User: The target is a DUF306 domain-containing protein from Verrucomicrobiota: MKTLLPLLTCAALALSLTACQTTMPARQFAEPASGWQTKTGQLAYTDGRMSLIGEVLVRYSKGGDFELTFTKAGGITLLSIRQDANFAQAEGPLARGRWSGTTAEAPARLKGWFQLRDKIVNGRRMTSIRHDAGEQSFTLRF

The starting design is a 63-residue minibinder: DDLSEAEAFFTEDFLADLRRFIRRRFGSVSPRRIRRVLREFLGLDPRRDRRVFRYAIRRLLRQ

Structure prediction before any mutation:
Amino acid sequence: MKTLLPLLTCAALALSLTACQTTMPARQFAEPASGWQTKTGQLAYTDGRMSLIGEVLVRYSKGGDFELTFTKAGGITLLSIRQDANFAQAEGPLARGRWSGTTAEAPARLKGWFQLRDKIVNGRRMTSIRHDAGEQSFTLRF
Amino acid sequence: DDLSEAEAFFTEDFLADLRRFIRRRFGSVSPRRIRRVLREFLGLDPRRDRRVFRYAIRRLLRQ
């Protein structure tokens, strides 16, 4: 009896793990870790109705995890965002409460906000970022 | 529709934060100070957003 029995056992275990992966639970976001990058700065945001200037705190990982918090003076949070490559969550007045789902299906009021992820992650050396999405306009300074 | 948007935007937690901010900055909460904060803090226009201002003033003066 050679090593064939151990190989078959490993293959059966691997198939069981694959089956478990096809039934994975609902997506939960990772907690920020020490390896994440942290950036703080100011954001000027406008749309067809509001004009907001406040502080932004951004945390992200090389794996594409992303967190953004937009806060006004006095520590009042207007928007909290959590994203990864495909899934996003937002909450606060600017989100009209709480929203979660795929970024592709995001409501119009959140699409411009979720698009900041790629611009910030890909532009990590930039101190200034301008982004427009329809009537939404974002000017970030880090 | 504007009223529905205002109700969704001005959550109880946000109203509490705004009330606290106004009280801390100005000493008390009044319609004039609420309008000032809505203009300067949110960039809203009192003529264009009249119903939003009315709703917010009503909610923020409660207590």

Where does it sit?

Expert: All structures and outcomes here are computed, not measured. The binder covers a hydrophobic patch formed by target Met50, Leu52, Ile76, Leu78, Pro93 and Leu94, bordered by the target's positively charged Arg49, Lys72, Arg96 and Arg109.

User: The binder first takes Phe14→Leu, Leu18→Ile, Phe21→Tyr and Arg24→Gln, in helix 2. Phe14 touches target Ile76, Leu78 and Pro93, Phe21 meets target Gly74 and Ile76, and the others only graze the site. Which is predicted to bind more tightly, variant or start?

Expert: Neither, so the start remains the running best. Leu14 keeps only target Pro93, Tyr21 moves to target Ala73, Ile18 still grazes, and Gln24 loses touch. Binder Phe41 also gains target Ala73, perhaps offsetting the losses.

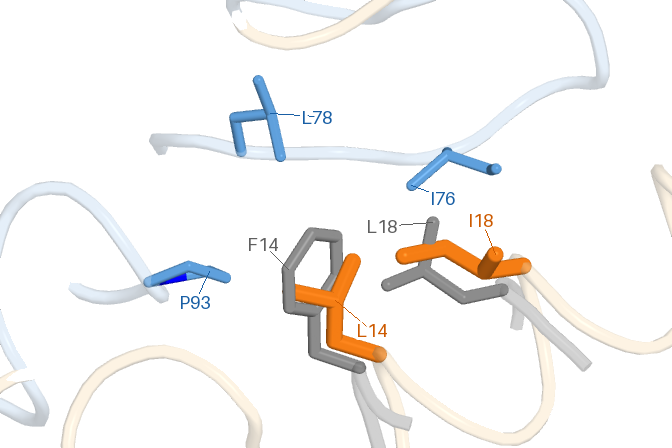
Phe14→Leu and Leu18→Ile near target Ile76, Leu78 and Pro93, with old side chains gray, new ones orange and target residues blue. The close-ups each come from a single predicted structure, whose polar contacts are dashed; only those that persist from model to model count as bonds in the text.

User: What affinity change is expected from Asp17→Lys and Ile57→Val? Asp17 rests against target Ile76; Ile57, in helix 4, has no lasting contact.

Expert: A large decrease, with no reliable pose. Lysine may be unwelcome near this positive site, though neither substitution is isolated.

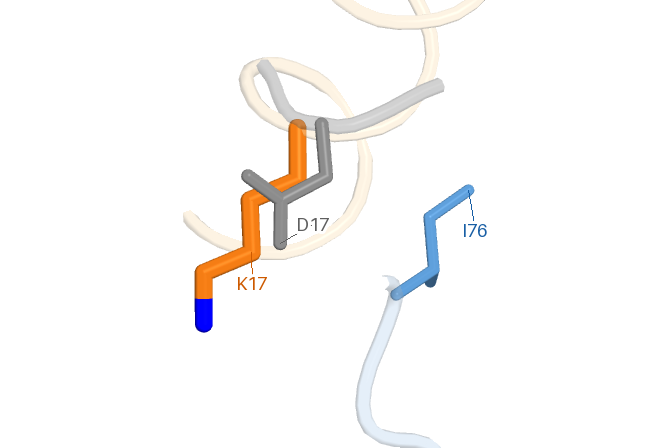
Asp17→Lys beside target Ile76.

User: Would you estimate that Thr11→Ser, Arg33→Ser, Val37→Phe and Val52→Phe strengthen, weaken or preserve binding? Only Val52, in helix 4, even brushes the target, at Arg49.

Expert: Strengthen, by this estimate, and all four carry forward. Phe37 reaches target Ile76, and Phe52 lies against target Arg49. The rings plausibly bury more surface, outweighing contacts lost elsewhere, but the credit belongs to the set.

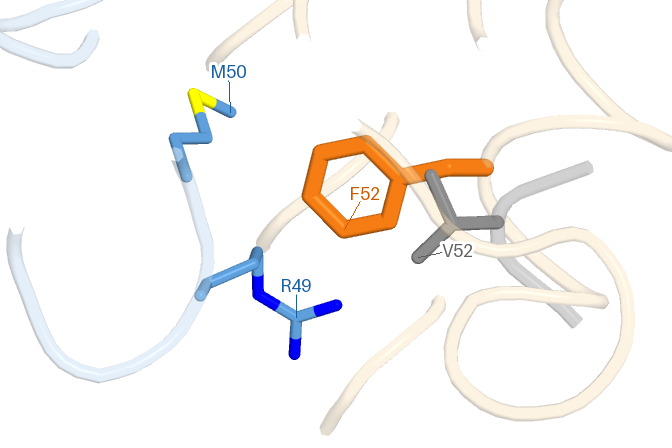
Val52→Phe with target Arg49 and Met50.

User: Next come Asp2→Lys, Ala8→Gly, Arg24→Lys and Leu42→Ile. Asp2 pairs with target Arg49, Ala8 touches target Arg96, Leu42 touches target Leu52, and Arg24 is free. Does the variant or the running best bind more tightly?

Expert: The running best, as predicted. The variant shifts: Lys2 has no partner, Gly8 forms a backbone hydrogen bond with target Arg98, and Ile42 meets target Leu78 and Pro93. Binder Glu5 loses both its salt bridges, so poorer charge pairing may be responsible.

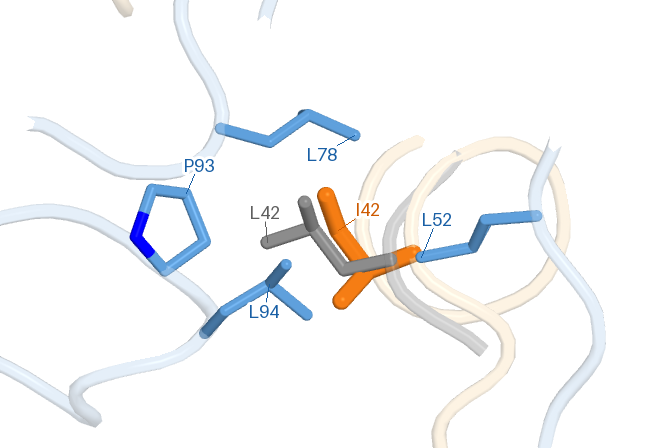
Leu42→Ile with target Leu52, Leu78, Pro93 and Leu94, the old binder overlaid on the variant's pose.

User: What change is expected from Arg48→Lys and Phe52→Trp? Loop residue Arg48 hydrogen-bonds to the backbone of target Arg49, which Phe52 also touches.

Expert: A large decrease. Lys48 disengages, and Trp52 contacts target Arg49 and Met50, while binder Phe9 and Phe37 lose target Arg96 and Ile76, respectively. The bulkier ring may disturb packing elsewhere.

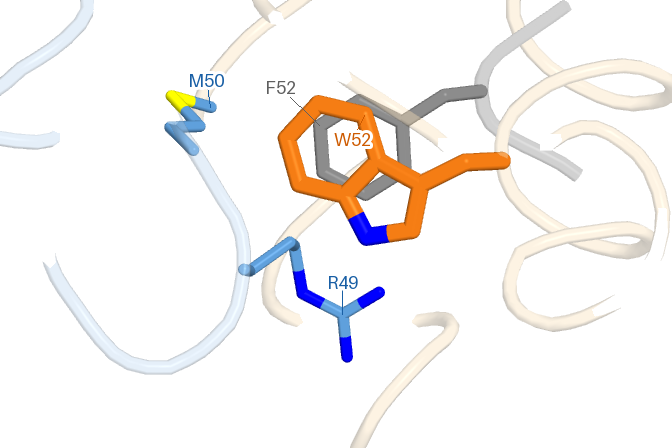
Phe52→Trp with target Arg49 and Met50.

User: What is your estimate for Phe14→His, Leu18→Tyr, Phe21→Leu and Arg48→Glu? The first three gather around target Ile76, and Arg48 holds the target backbone.

Expert: Much weaker predicted binding, without a dependable pose. Added polarity at 14 and 18 may suit the hydrophobic patch poorly.

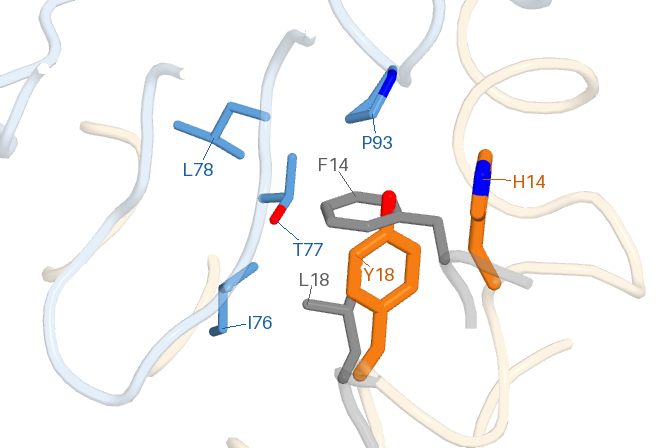
Phe14→His and Leu18→Tyr overlaid on the earlier pose, with target Ile76, Leu78 and Pro93.

User: Compare Ala8→Gly, Arg48→Lys, Asp49→Ala and Ala56→Gly with the running best. Ala8 meets target Arg96, Arg48 and Asp49 engage target Arg49, and Ala56 makes no contact. Which binds more tightly?

Expert: The running best, by a wide predicted margin; the variant's placement is uncertain. Alanine cannot replace Asp49's salt bridge, and the glycines may loosen helices 1 and 4.

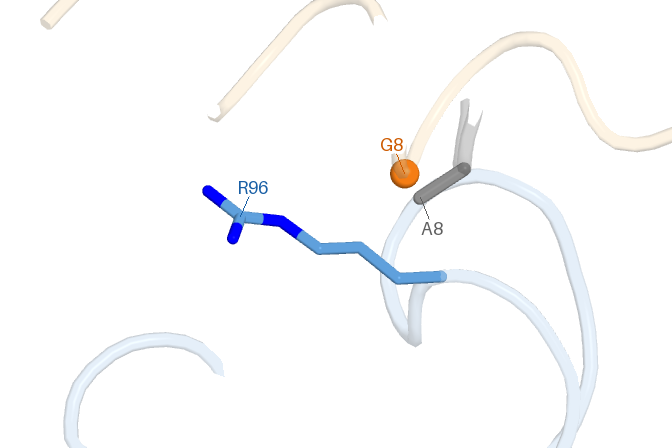
Ala8→Gly beside target Arg96.

User: What is expected from Phe14→Asn, Leu18→Asp, Phe37→Tyr and Leu44→Ser? The first three contact target Ile76, while loop residue Leu44 covers target Arg49 and Met50.

Expert: A steep drop in predicted affinity, with no trustworthy pose. All four add polarity, probably eroding hydrophobic packing.

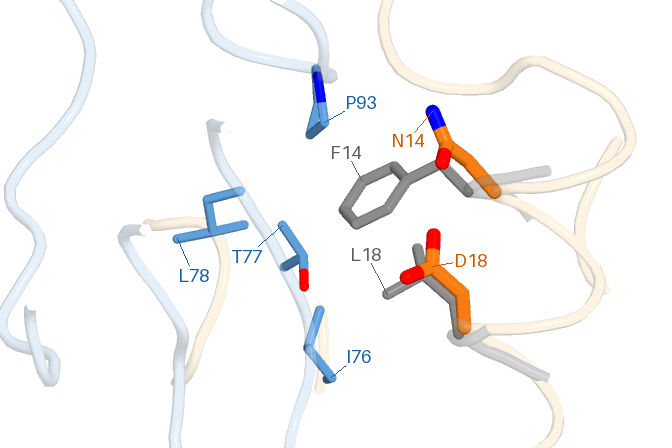
Phe14→Asn and Leu18→Asp overlaid on the earlier pose, with target Ile76, Leu78 and Pro93.

User: Do Asp2→Pro, Ala6→Phe, Leu42→Phe and Phe52→Val strengthen, weaken or preserve binding? Asp2 and Phe52 engage target Arg49, Leu42 meets target Leu52, and Ala6 has no partner.

Expert: They weaken it greatly, by this estimate, leaving no clear pose. Losing a salt bridge and crowding position 42 could both contribute.

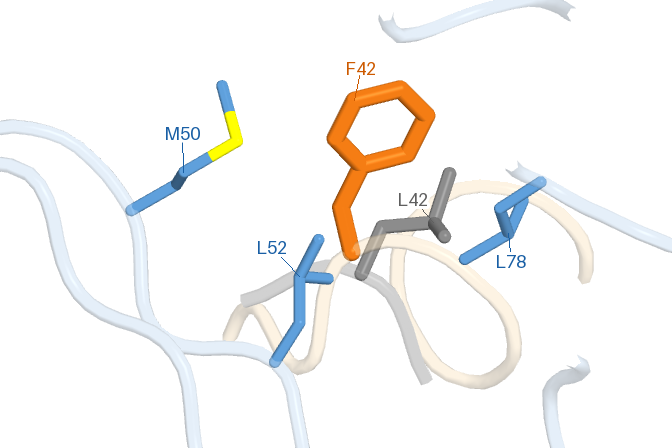
Leu42→Phe with target Met50, Leu52 and Leu78.

User: Consider Phe21→Asn and Leu42→Ile. Phe21 spans target Ala73, Gly74 and Ile76, and Leu42 touches target Leu52. Which binds more tightly, this or the running best?

Expert: The prediction favors the running best. Both new residues contact only target Ile76, and binder Asp2 and Leu44 lose hold of target Arg49. That thinner coverage may explain the decline.

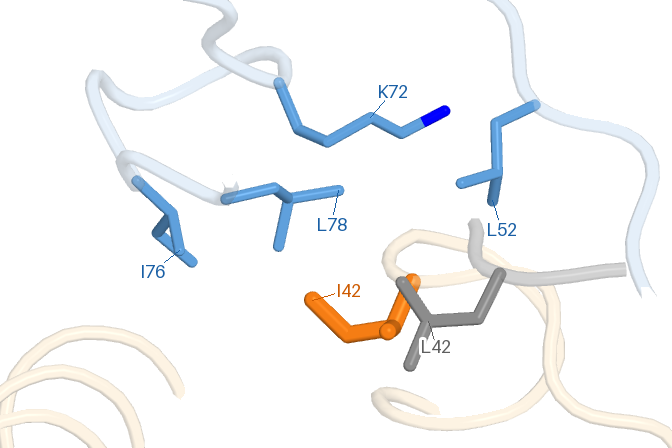
Leu42→Ile with target Leu52, Lys72, Ile76 and Leu78.

User: What change is expected from Glu5→Asp, Phe9→Ile, Phe21→Ile and Phe41→Trp? Glu5 bridges target Arg96 and Arg109; Phe9 covers target Met50, Pro93 and Arg96; Phe21 and Phe41 line the target's Lys72–Ile76 stretch.

Expert: A large decrease, with the pose unresolved. Aspartate may be too short for both arginines, and replacing three rings probably alters the fit.

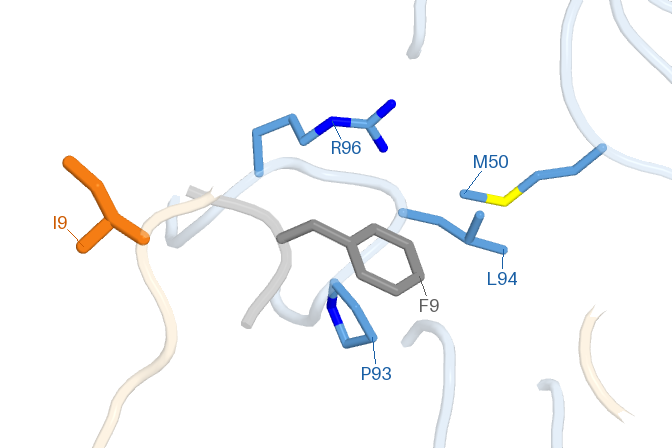
Phe9→Ile overlaid on the earlier pose, with target Met50, Pro93, Leu94 and Arg96.

User: What is your best estimate for Phe21→Glu alone, replacing the ring against target Ala73, Gly74 and Ile76?

Expert: Much stronger predicted binding, making this the running best. Glu21 keeps target Ile76, which binder Asp17 and Phe41 now touch in place of Phe37. Phe41 also regains a backbone hydrogen bond to target Lys72. Negative charge may suit this positive site, although Glu21 shows no salt bridge.

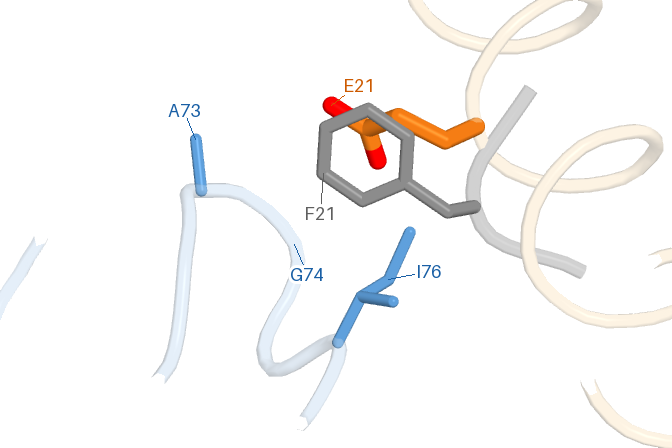
Phe21→Glu with target Ala73, Gly74 and Ile76.

User: Now take Glu5→Ala, Phe14→Lys, Leu42→Tyr and Leu44→Asp. Glu5 pairs with two target arginines, and the others cover the hydrophobic patch. Is this or the running best tighter?

Expert: The running best is predicted far tighter, and the variant cannot be placed reliably. Removing salt bridges while putting charges on nonpolar surface is probably costly.

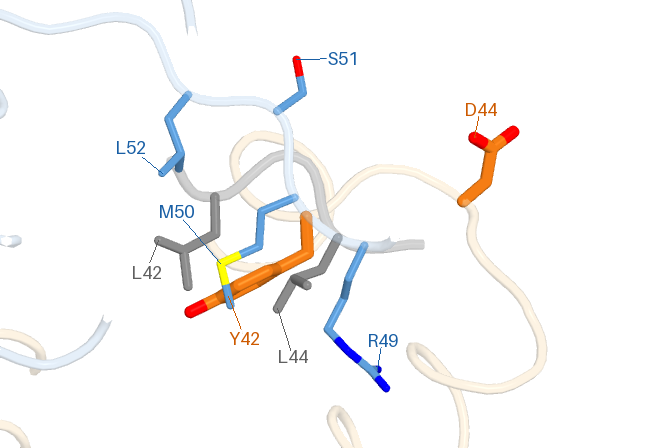
Leu42→Tyr and Leu44→Asp overlaid on the earlier pose, with target Arg49 through Leu52.

User: What is expected from Glu5→Asp and Glu21→Leu? Glu5 reaches target Arg96 and Arg109, and Glu21 touches target Ile76.

Expert: A large fall in predicted affinity, with no settled pose. Shorter reach at 5, lost charge at 21, or both could be responsible.

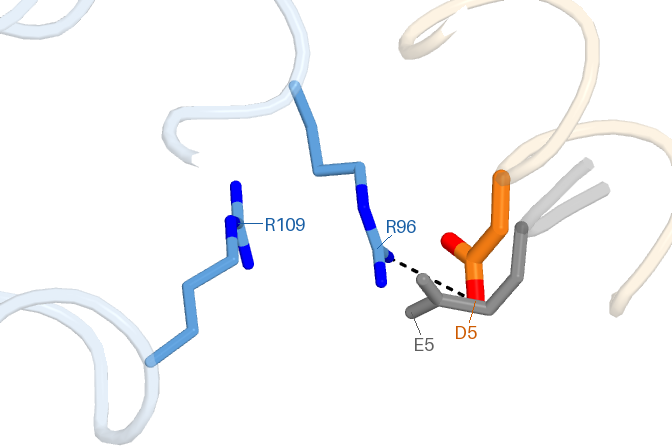
Glu5→Asp with target Arg96 and Arg109.

User: Does Arg48→Lys alone strengthen, weaken or preserve binding? Arg48 leans on target Arg49 and hydrogen-bonds to its backbone.

Expert: It preserves it, by this estimate, and the running best stays. Lys48 makes no lasting contact, so those interactions look dispensable. The earlier losses involving Lys48 therefore probably owe more to the accompanying substitutions.

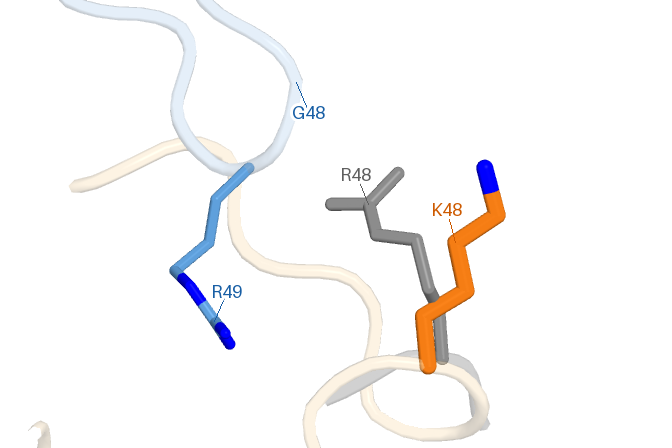
Arg48→Lys with target Gly48 and Arg49.

User: Compare Glu5→Arg, Leu42→Ala, Arg48→Tyr and Phe52→Leu with the running best. Glu5 holds target Arg96 and Arg109, Leu42 meets target Ser51 and Leu52, and the others touch target Arg49. Which is tighter?

Expert: The running best, by far, in the prediction. The variant sits differently, with Tyr48 on target Ala73 and the other three only skimming the surface. Charge reversal at 5 plausibly repels the target arginines.

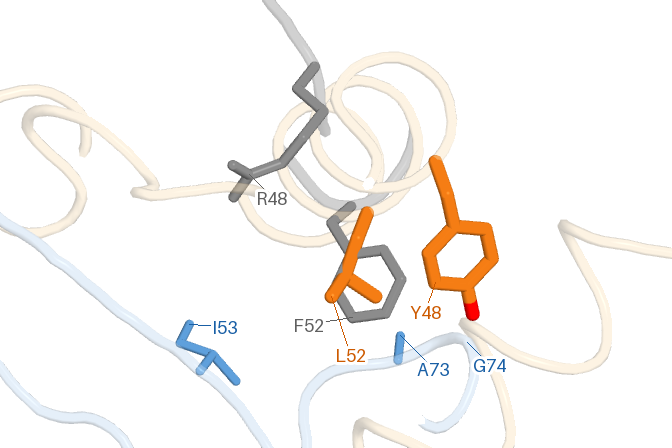
Arg48→Tyr and Phe52→Leu with target Ile53, Ala73 and Gly74, the old binder overlaid on the variant's pose.

User: What affinity change is expected from Leu42→Ile, Gly43→Arg, Leu44→Ile and Arg48→Tyr? All lie along target Arg49 through Leu52, Gly43 only loosely.

Expert: None to speak of, so they are not kept. Ile42 touches target Met50 and Leu52, Arg43 takes over Leu42's backbone bond to target Ser51, and Tyr48 hydrogen-bonds to target Arg49. Ile44 hardly makes contact; gains and losses seem to balance.

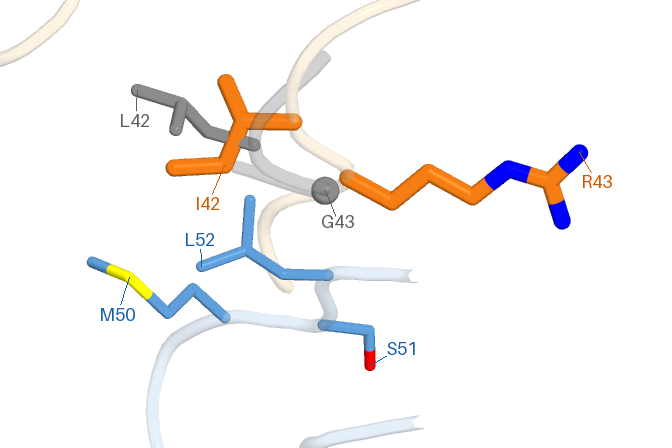
Leu42→Ile and Gly43→Arg with target Met50, Ser51 and Leu52.

User: What is your estimate for a round with Ile34→Val in helix 3 and Arg51→Glu in helix 4? Neither residue steadily touches the target.

Expert: Stronger predicted binding, and both carry forward. Neither new residue engages the target, so contacts do not explain the gain; a less positive binder might help.

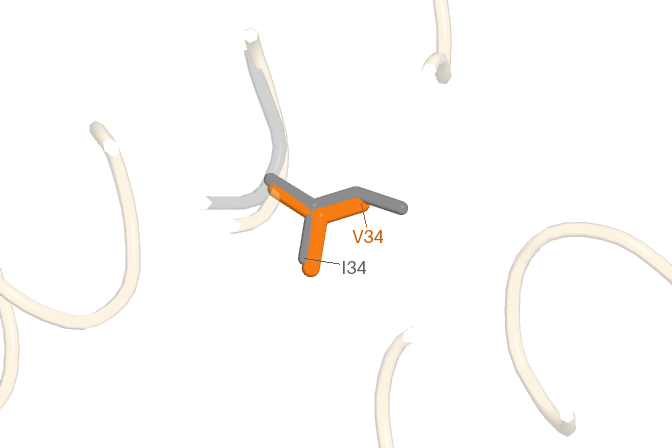
Ile34→Val, with no target residue near enough to draw.

User: Which design is best overall?

Expert: The one carrying Thr11→Ser, Phe21→Glu, Arg33→Ser, Ile34→Val, Val37→Phe, Arg51→Glu and Val52→Phe. It is predicted to bind far better than the start, with a confidently modelled interface.

Its sequence is: DDLSEAEAFFSEDFLADLRREIRRRFGSVSPRSVRRFLREFLGLDPRRDREFFRYAIRRLLRQ

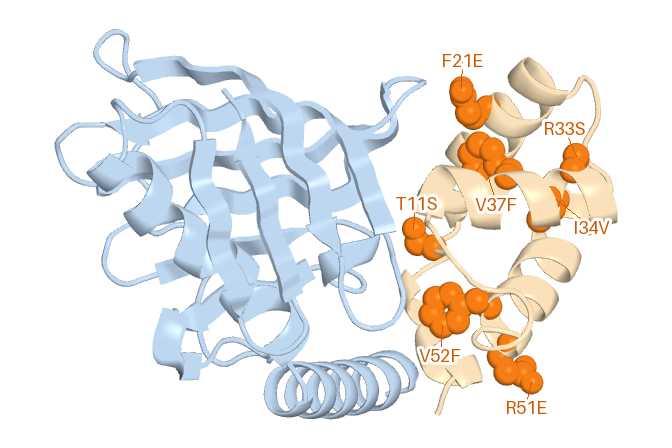
The final complex, with the target pale blue, the binder pale orange and substituted side chains as orange spheres.

User: What does this target want from a binder?

Expert: The predictions favor a hydrophobic center with acidic edges. Binder Phe9, Phe14, Phe41, Leu42 and Leu44 cover the patch running from target Met50 and Leu52 to Ile76, Leu78 and Pro93, with backbone hydrogen bonds to target Ser51 and Lys72. Binder Glu5 pairs with target Arg96 and Arg109, while binder Asp2, Asp49 and the Phe52 ring surround target Arg49. Glutamate at 21 is the one gain shown in isolation, and position 48 tolerates change.

The predictions disfavor polar replacements at 14 and 44, and shortening, removing or reversing the interface acids. Glycines in helices and larger rings at 42 or 52 also accompany losses, though all these cautions rest on combined substitutions.